We begin with a nanobody and its target, the ribonuclease VapC from Pseudonocardiaceae.

The target: MIESVVDSSAILELFTAAQPSRGLRTRFLASGNAAPALLDAEVAHVLRRMARRGELSEQDAHDTLMDIRDSPISRSPHQPLVPRVWELRGSVTAYDAMYIALAEALDVPLLTCDAKLAGSNGHNAKIELFAQD

The starting design: EVQLVESGGGLVQPGGSLTLSCAASGSISSIKAMAWYRQAPGKKRELVAGIRLLFPTIYMDSVKGRFTISRDNAKNSVYLQMNSLRAEDTAVYYCAAARSFFALELEKVNYWGQGTLVTVSS

This is the structural model for those sequences.
């Protein structure tokens, strides 16, 4: 049963941190998680940037991307979300709106480590913010 | 390259206890999972317990409640506390490490230790 949507910041915290946020790990493991399919492109983009900046080796970035690909996160298609994404265009980016629209559609919280997303307005998603220390 | 060195094996009576240690050295930042496997003569190597930071520890059914896997990140070491030992626990125990949280299948393990013998007998 899907009980939360996770964004790329939450997934990257879980899969790249040496000591992932315990609260986030607990929420992630407690139930099923979903994300828009674009999750995989976003995490690939960030991992590539981290590797280029020397924050991870190229091999570690690759292995992490494969682990995220294989993780038990249900990927959802975008097409049903597009009308809601367009409605949200005045408040949030289209990328953020995909996650928000999915969370609204499933009536579950959106888990994020991004304080800007957690502070967003103009939508009905319940957003839970997890900070990395 | 990663090196794994096991210690702590030996002869023990049924009902006794033993602690196995595995020290990892080398390029250890890439390791996502560590585990203990065992192999008795004439049998396939089997997963005993696995530890992964992100996901829950796993145990084979026959050792649940008797064995505990733990990790000391400061020492880059993994331990297997074995209590209430039985004759069927007799095997060579191998430390294993993987670069992926999901590569604790036997053929997907990236690094193996040399093994340490545990003998449980009267």

Every structure and change in binding here is a computer's prediction rather than an observation. Numbering runs sequentially along each chain, not by an antibody scheme.

Two binder loops make most of the contacts. In CDR2, L53, L54, F55 and P56 cover a hydrophobic target patch of L14, F15, P20, F28 and L29. In CDR3, R99, S100, F101 and F102 face an acidic target helix carrying D63, D67 and D70. The binder's K32 also reaches that helix from CDR1. This design is our first reference, and any variant that ranks better takes over that role.

## Trial 1: position 54

We swap L54->Q, and the design ranks worse. The leucine rests against target L14 and F15, with a backbone hydrogen bond to target R25. The glutamine variant has no reliable pose, but a polar amide probably suits this greasy surface poorly.

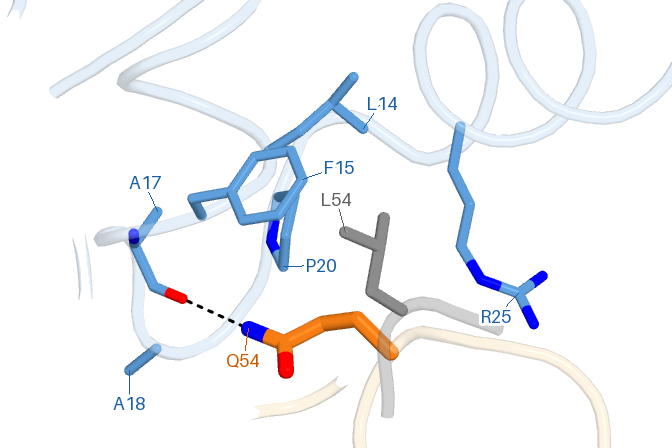
L54->Q, with the old side chain gray, the new one orange and target residues, including L14, F15 and R25, blue. These views use one predicted model apiece and draw its polar contacts as dashes; the discussion ignores those that don't recur across predictions.

## Trial 2: positions 29, 53 and 55

Together, S29->D, L53->I and F55->G rank far worse. The model cannot place this variant with confidence. Glycine removes the ring that lies against target F15 and F28, a plausible cause, though we cannot separate the three swaps.

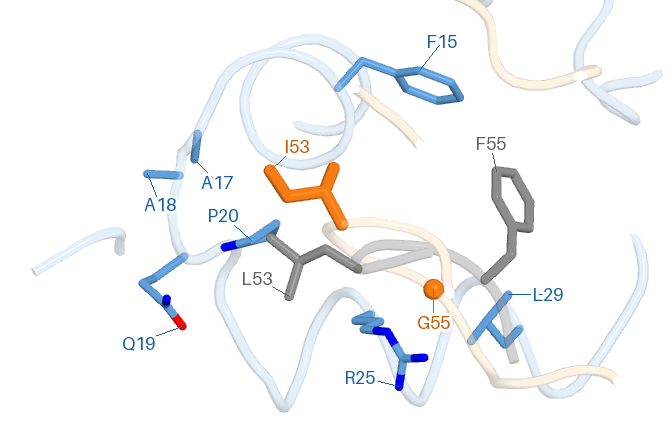
L53->I and F55->G, overlaid on the reference pose near target F15, P20 and L29.

## Trial 3: positions 32, 100 and 102

Next come K32->E, S100->T and F102->W, which rank far worse. In the reference, K32 hydrogen-bonds to target T64 and forms a salt bridge with target D67. Glutamate might be repelled there, but the pose is uncertain, and the other swaps also alter partners of that aspartate.

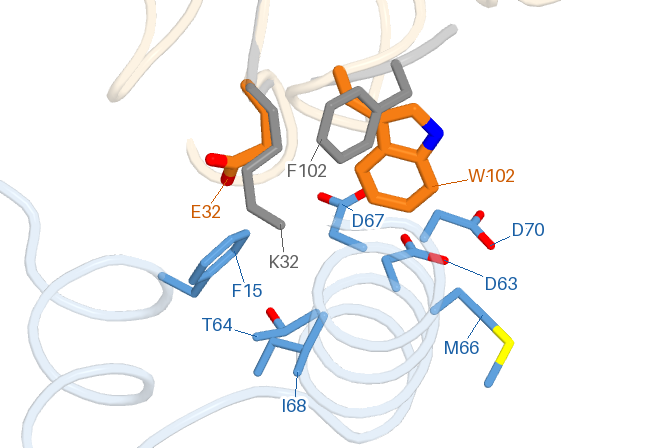
F102->W and K32->E, overlaid on the reference pose near target T64, D67 and D70.

## Trial 4: position 54

With L54->I alone, the design ranks worse. No trustworthy pose emerges to explain why. Isoleucine is still hydrophobic but branches closer to the backbone, so in this setting it may fit target L14 and F15 less comfortably.

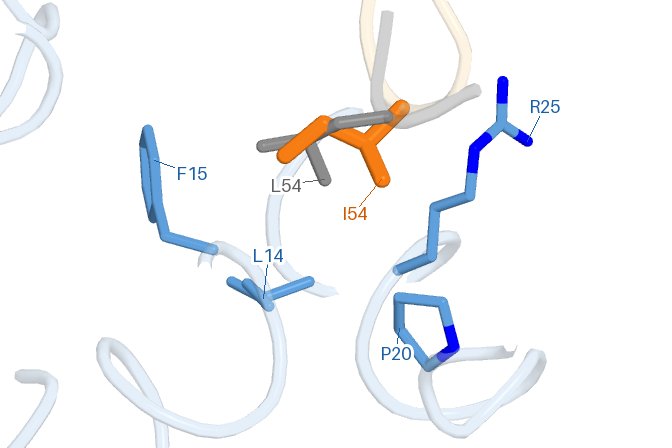
L54->I beside target L14, F15, P20 and R25.

## Trial 5: positions 30, 99 and 100

A variant carrying S30->V, R99->H and S100->W ranks far worse. Its placement is unresolved. Mostly neutral histidine is unlikely to keep R99's salt bridge with target D63, and tryptophan replaces a small hydrogen-bond partner of target D67. Either could contribute.

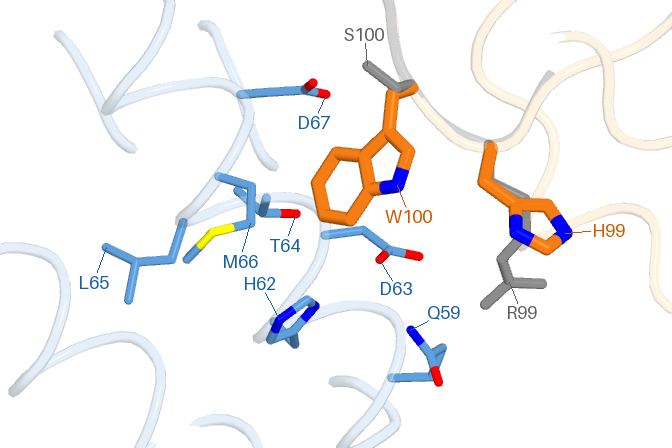
S100->W and R99->H, overlaid on the reference pose near target Q59, D63 and D67.

## Trial 6: positions 30, 53 and 99

When we combine S30->N, L53->F and R99->Y, the result ranks far worse. Again a positive charge facing target D63 disappears. That is suggestive, but without a dependable pose or a lone swap at 99, the cause stays open.

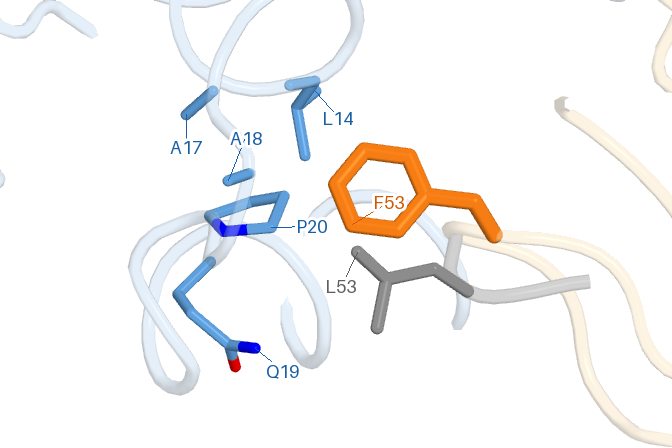
L53->F, overlaid on the reference pose near target L14, A17 and P20.

## Trial 7: position 101

The swap F101->I ranks better and gives us a new reference. Like phenylalanine, isoleucine touches target F15 and D67 and makes a backbone hydrogen bond to the latter. Meanwhile, binder L53 loses its contacts with target P20 and R25. The smaller side chain may fit more easily, but the contacts do not explain the gain.

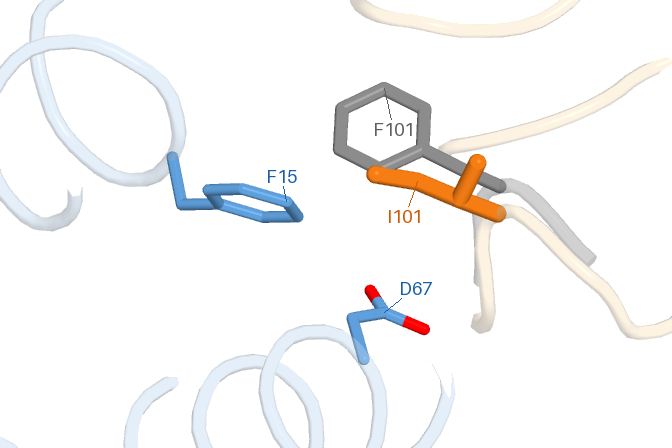
F101->I beside target F15 and D67.

## Trial 8: position 53

On that new background, L53->S ranks about the same, so leucine stays. Neither residue holds a lasting contact with the target, which probably explains the indifference.

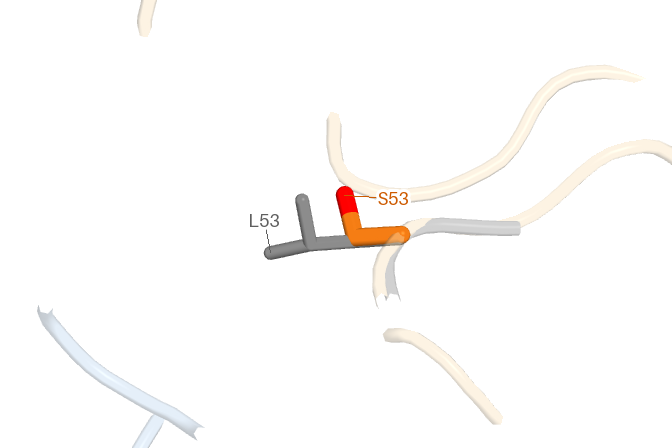
L53->S, with no target residue near enough to draw.

## Trial 9: positions 32, 54 and 102

Now take K32->R, L54->P and F102->L: this set ranks far worse. We have no firm pose to inspect. Proline could distort the backbone where it bonds to target R25, while leucine removes an aromatic ring lying against target D67, D70 and S71.

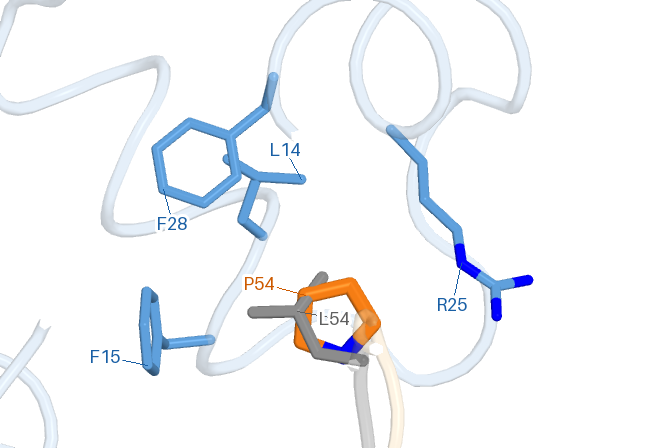
L54->P beside target L14, F15, R25 and F28.

## Trial 10: position 102

By itself, F102->M ranks worse. Methionine still touches target D67 and D70 but loses S71, while binder L54 picks up target F28. A flexible chain may cover this end of the helix less well than a flat ring.

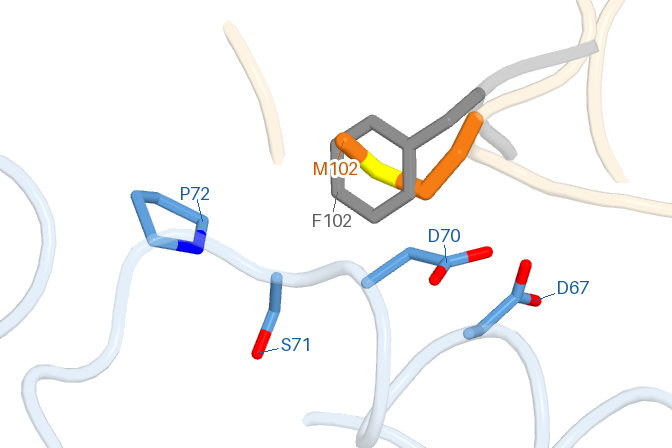
F102->M beside target D67, D70, S71 and P72.

## Trial 11: positions 54, 101 and 102

The combination of L54->F, I101->T and F102->R ranks far worse. Three packing residues change at once, the first growing and the others turning polar or charged. With no credible pose, we cannot apportion the loss.

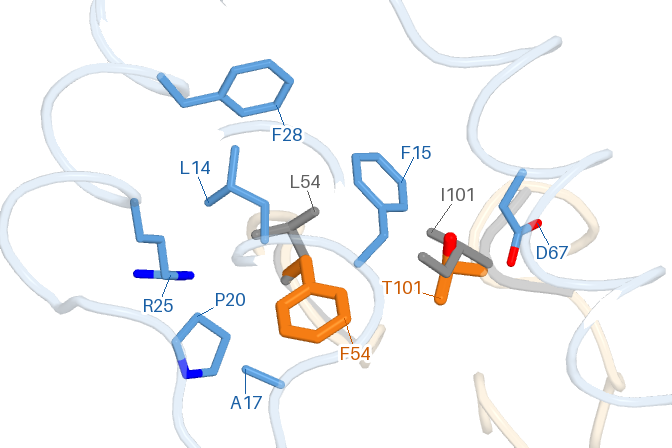
L54->F and I101->T, overlaid on the reference pose near target L14, F15 and D67.

## Trial 12: position 101

After I101->W, the design ranks far worse. Isoleucine sits against target F15 and D67, whereas the tryptophan variant cannot be reliably placed. Since isoleucine also outranks phenylalanine, room here is probably limited.

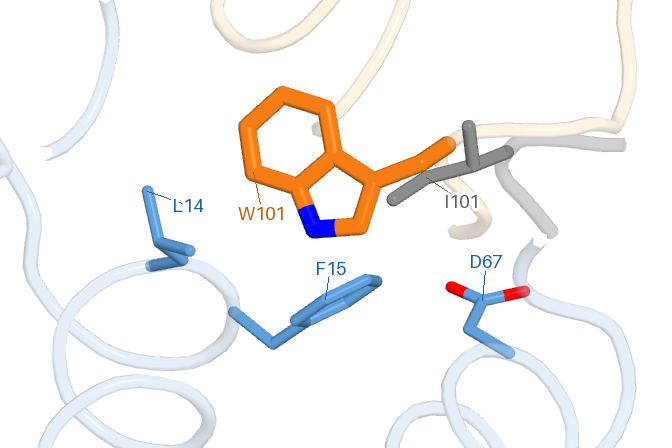
I101->W beside target L14, F15 and D67.

## Trial 13: position 100

We turn to S100->R, which ranks better and joins I101 in the reference. Serine offers a hydrogen bond to target D67. Arginine instead lies along target D63 and M66, forms a salt bridge with D63 and hydrogen-bonds to target H62. A long, positive side chain seems to suit this acidic helix, despite the target's positive R69 nearby.

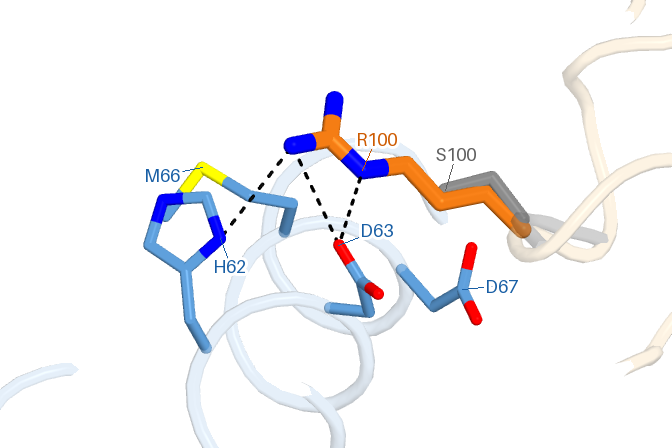
S100->R beside target H62, D63, M66 and D67.

## Trial 14: position 102

Tried alone, F102->L ranks far worse. Leucine keeps contact with target D70 and S71 but lets go of D67. Binder R100 also trades its bonds to target H62 and D63 for salt bridges with D67 and D70. As with methionine, the likely problem is that the replacement spans less surface than the ring.

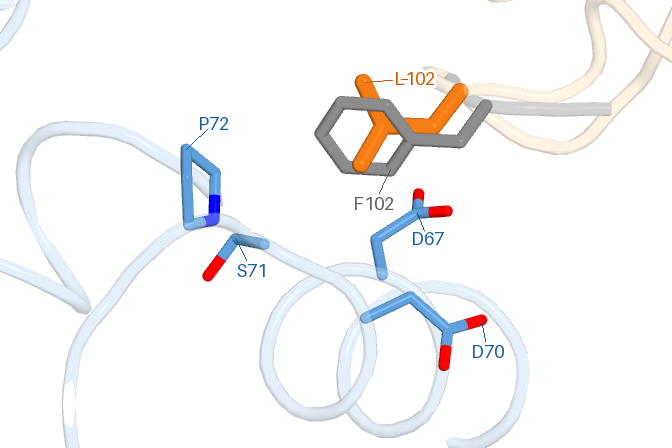
F102->L beside target D67, D70, S71 and P72.

## Trial 15: positions 53, 54 and 103

With L53->R, L54->I and A103->G, the design ranks better, and all three carry forward. Where L53 has no lasting contact, arginine hydrogen-bonds to the backbone of target L14, F15 and A17, presumably through carbonyl oxygens at the helix's end. Binder I54 keeps the packing against target L14 and F15 and the backbone bond to R25, though it no longer packs against R25. Position 103 makes no consistent contact either way.

Binder R100 switches partners much as in the previous trial, so that shift alone is unlikely to decide the ranking. R53 is a tempting explanation, especially as L54->I ranks worse alone, but no variant isolates it.

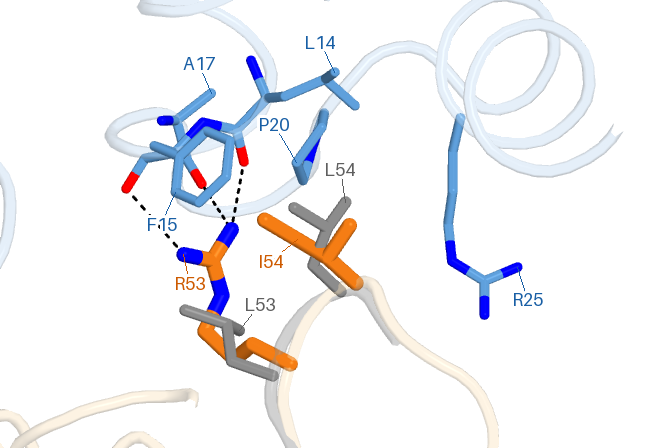
L54->I and L53->R beside target L14, F15, A17 and R25.

## Trial 16: position 101

Against this reference, I101->A ranks worse. The backbone hydrogen bond to target D67 survives, but the packing against target F15 and D67 goes. Alanine appears too short to fill the space.

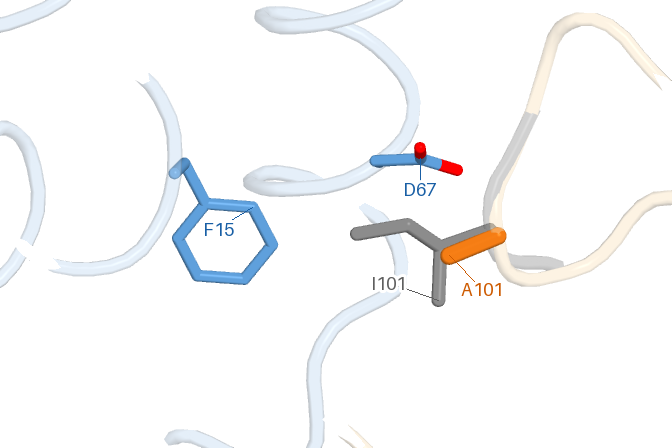
I101->A beside target F15 and D67.

## Trial 17: position 100

Restoring serine with R100->S ranks worse. Arginine's packing along the helix, its bond to the backbone of target M66 and its salt bridges with target D67 and D70 give way to a hydrogen bond to D67. Binder F102 also loses a backbone hydrogen bond to that aspartate. This suggests again that reach and charge matter here.

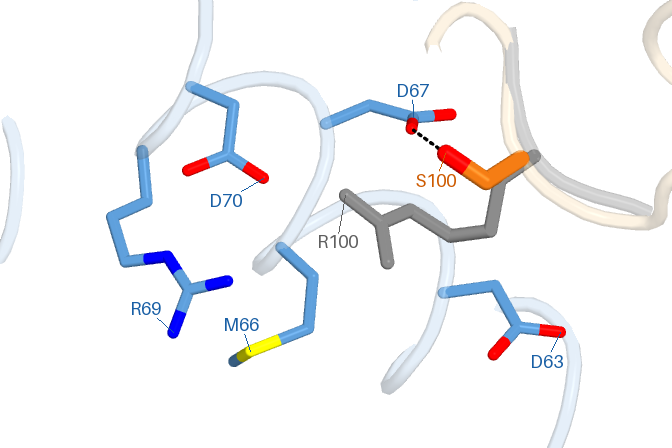
R100->S beside target D63, M66, D67, R69 and D70.

## What this target asks of a binder

The best design overall comes from trial 15. It carries L53->R, L54->I, S100->R, F101->I and A103->G, ranks far better than the start, and has a confidently predicted interface.

Its sequence: EVQLVESGGGLVQPGGSLTLSCAASGSISSIKAMAWYRQAPGKKRELVAGIRRIFPTIYMDSVKGRFTISRDNAKNSVYLQMNSLRAEDTAVYYCAAARRIFGLELEKVNYWGQGTLVTVSS

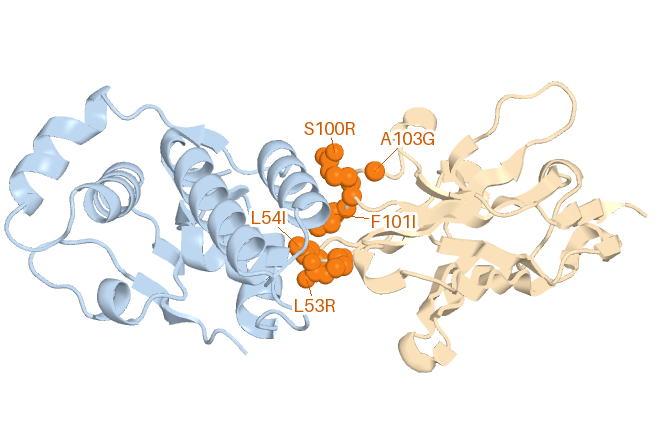
The whole final complex, with the target pale blue, the binder pale orange and side chains that differ from the start as orange spheres.

In CDR2, the predictions favor hydrophobic residues at 54 to 56, covering target L14, F15, F28 and L29. Beside them, R53 donates hydrogen bonds to the target backbone, although the support for R53, I54 and G103 applies only to the set.

In CDR3, they favor arginines at 99 and 100 facing target D63, D67 and D70, with the direct evidence at 100. Position 101 does best with a medium-sized, branched hydrophobic side chain, and 102 with phenylalanine spanning target D67, D70 and S71.

They disfavor glutamine at 54, very small or very bulky residues at 101, and methionine or leucine at 102. Removing the ring at 55 or the charge at 99 also looks risky, though we see those changes only alongside other swaps.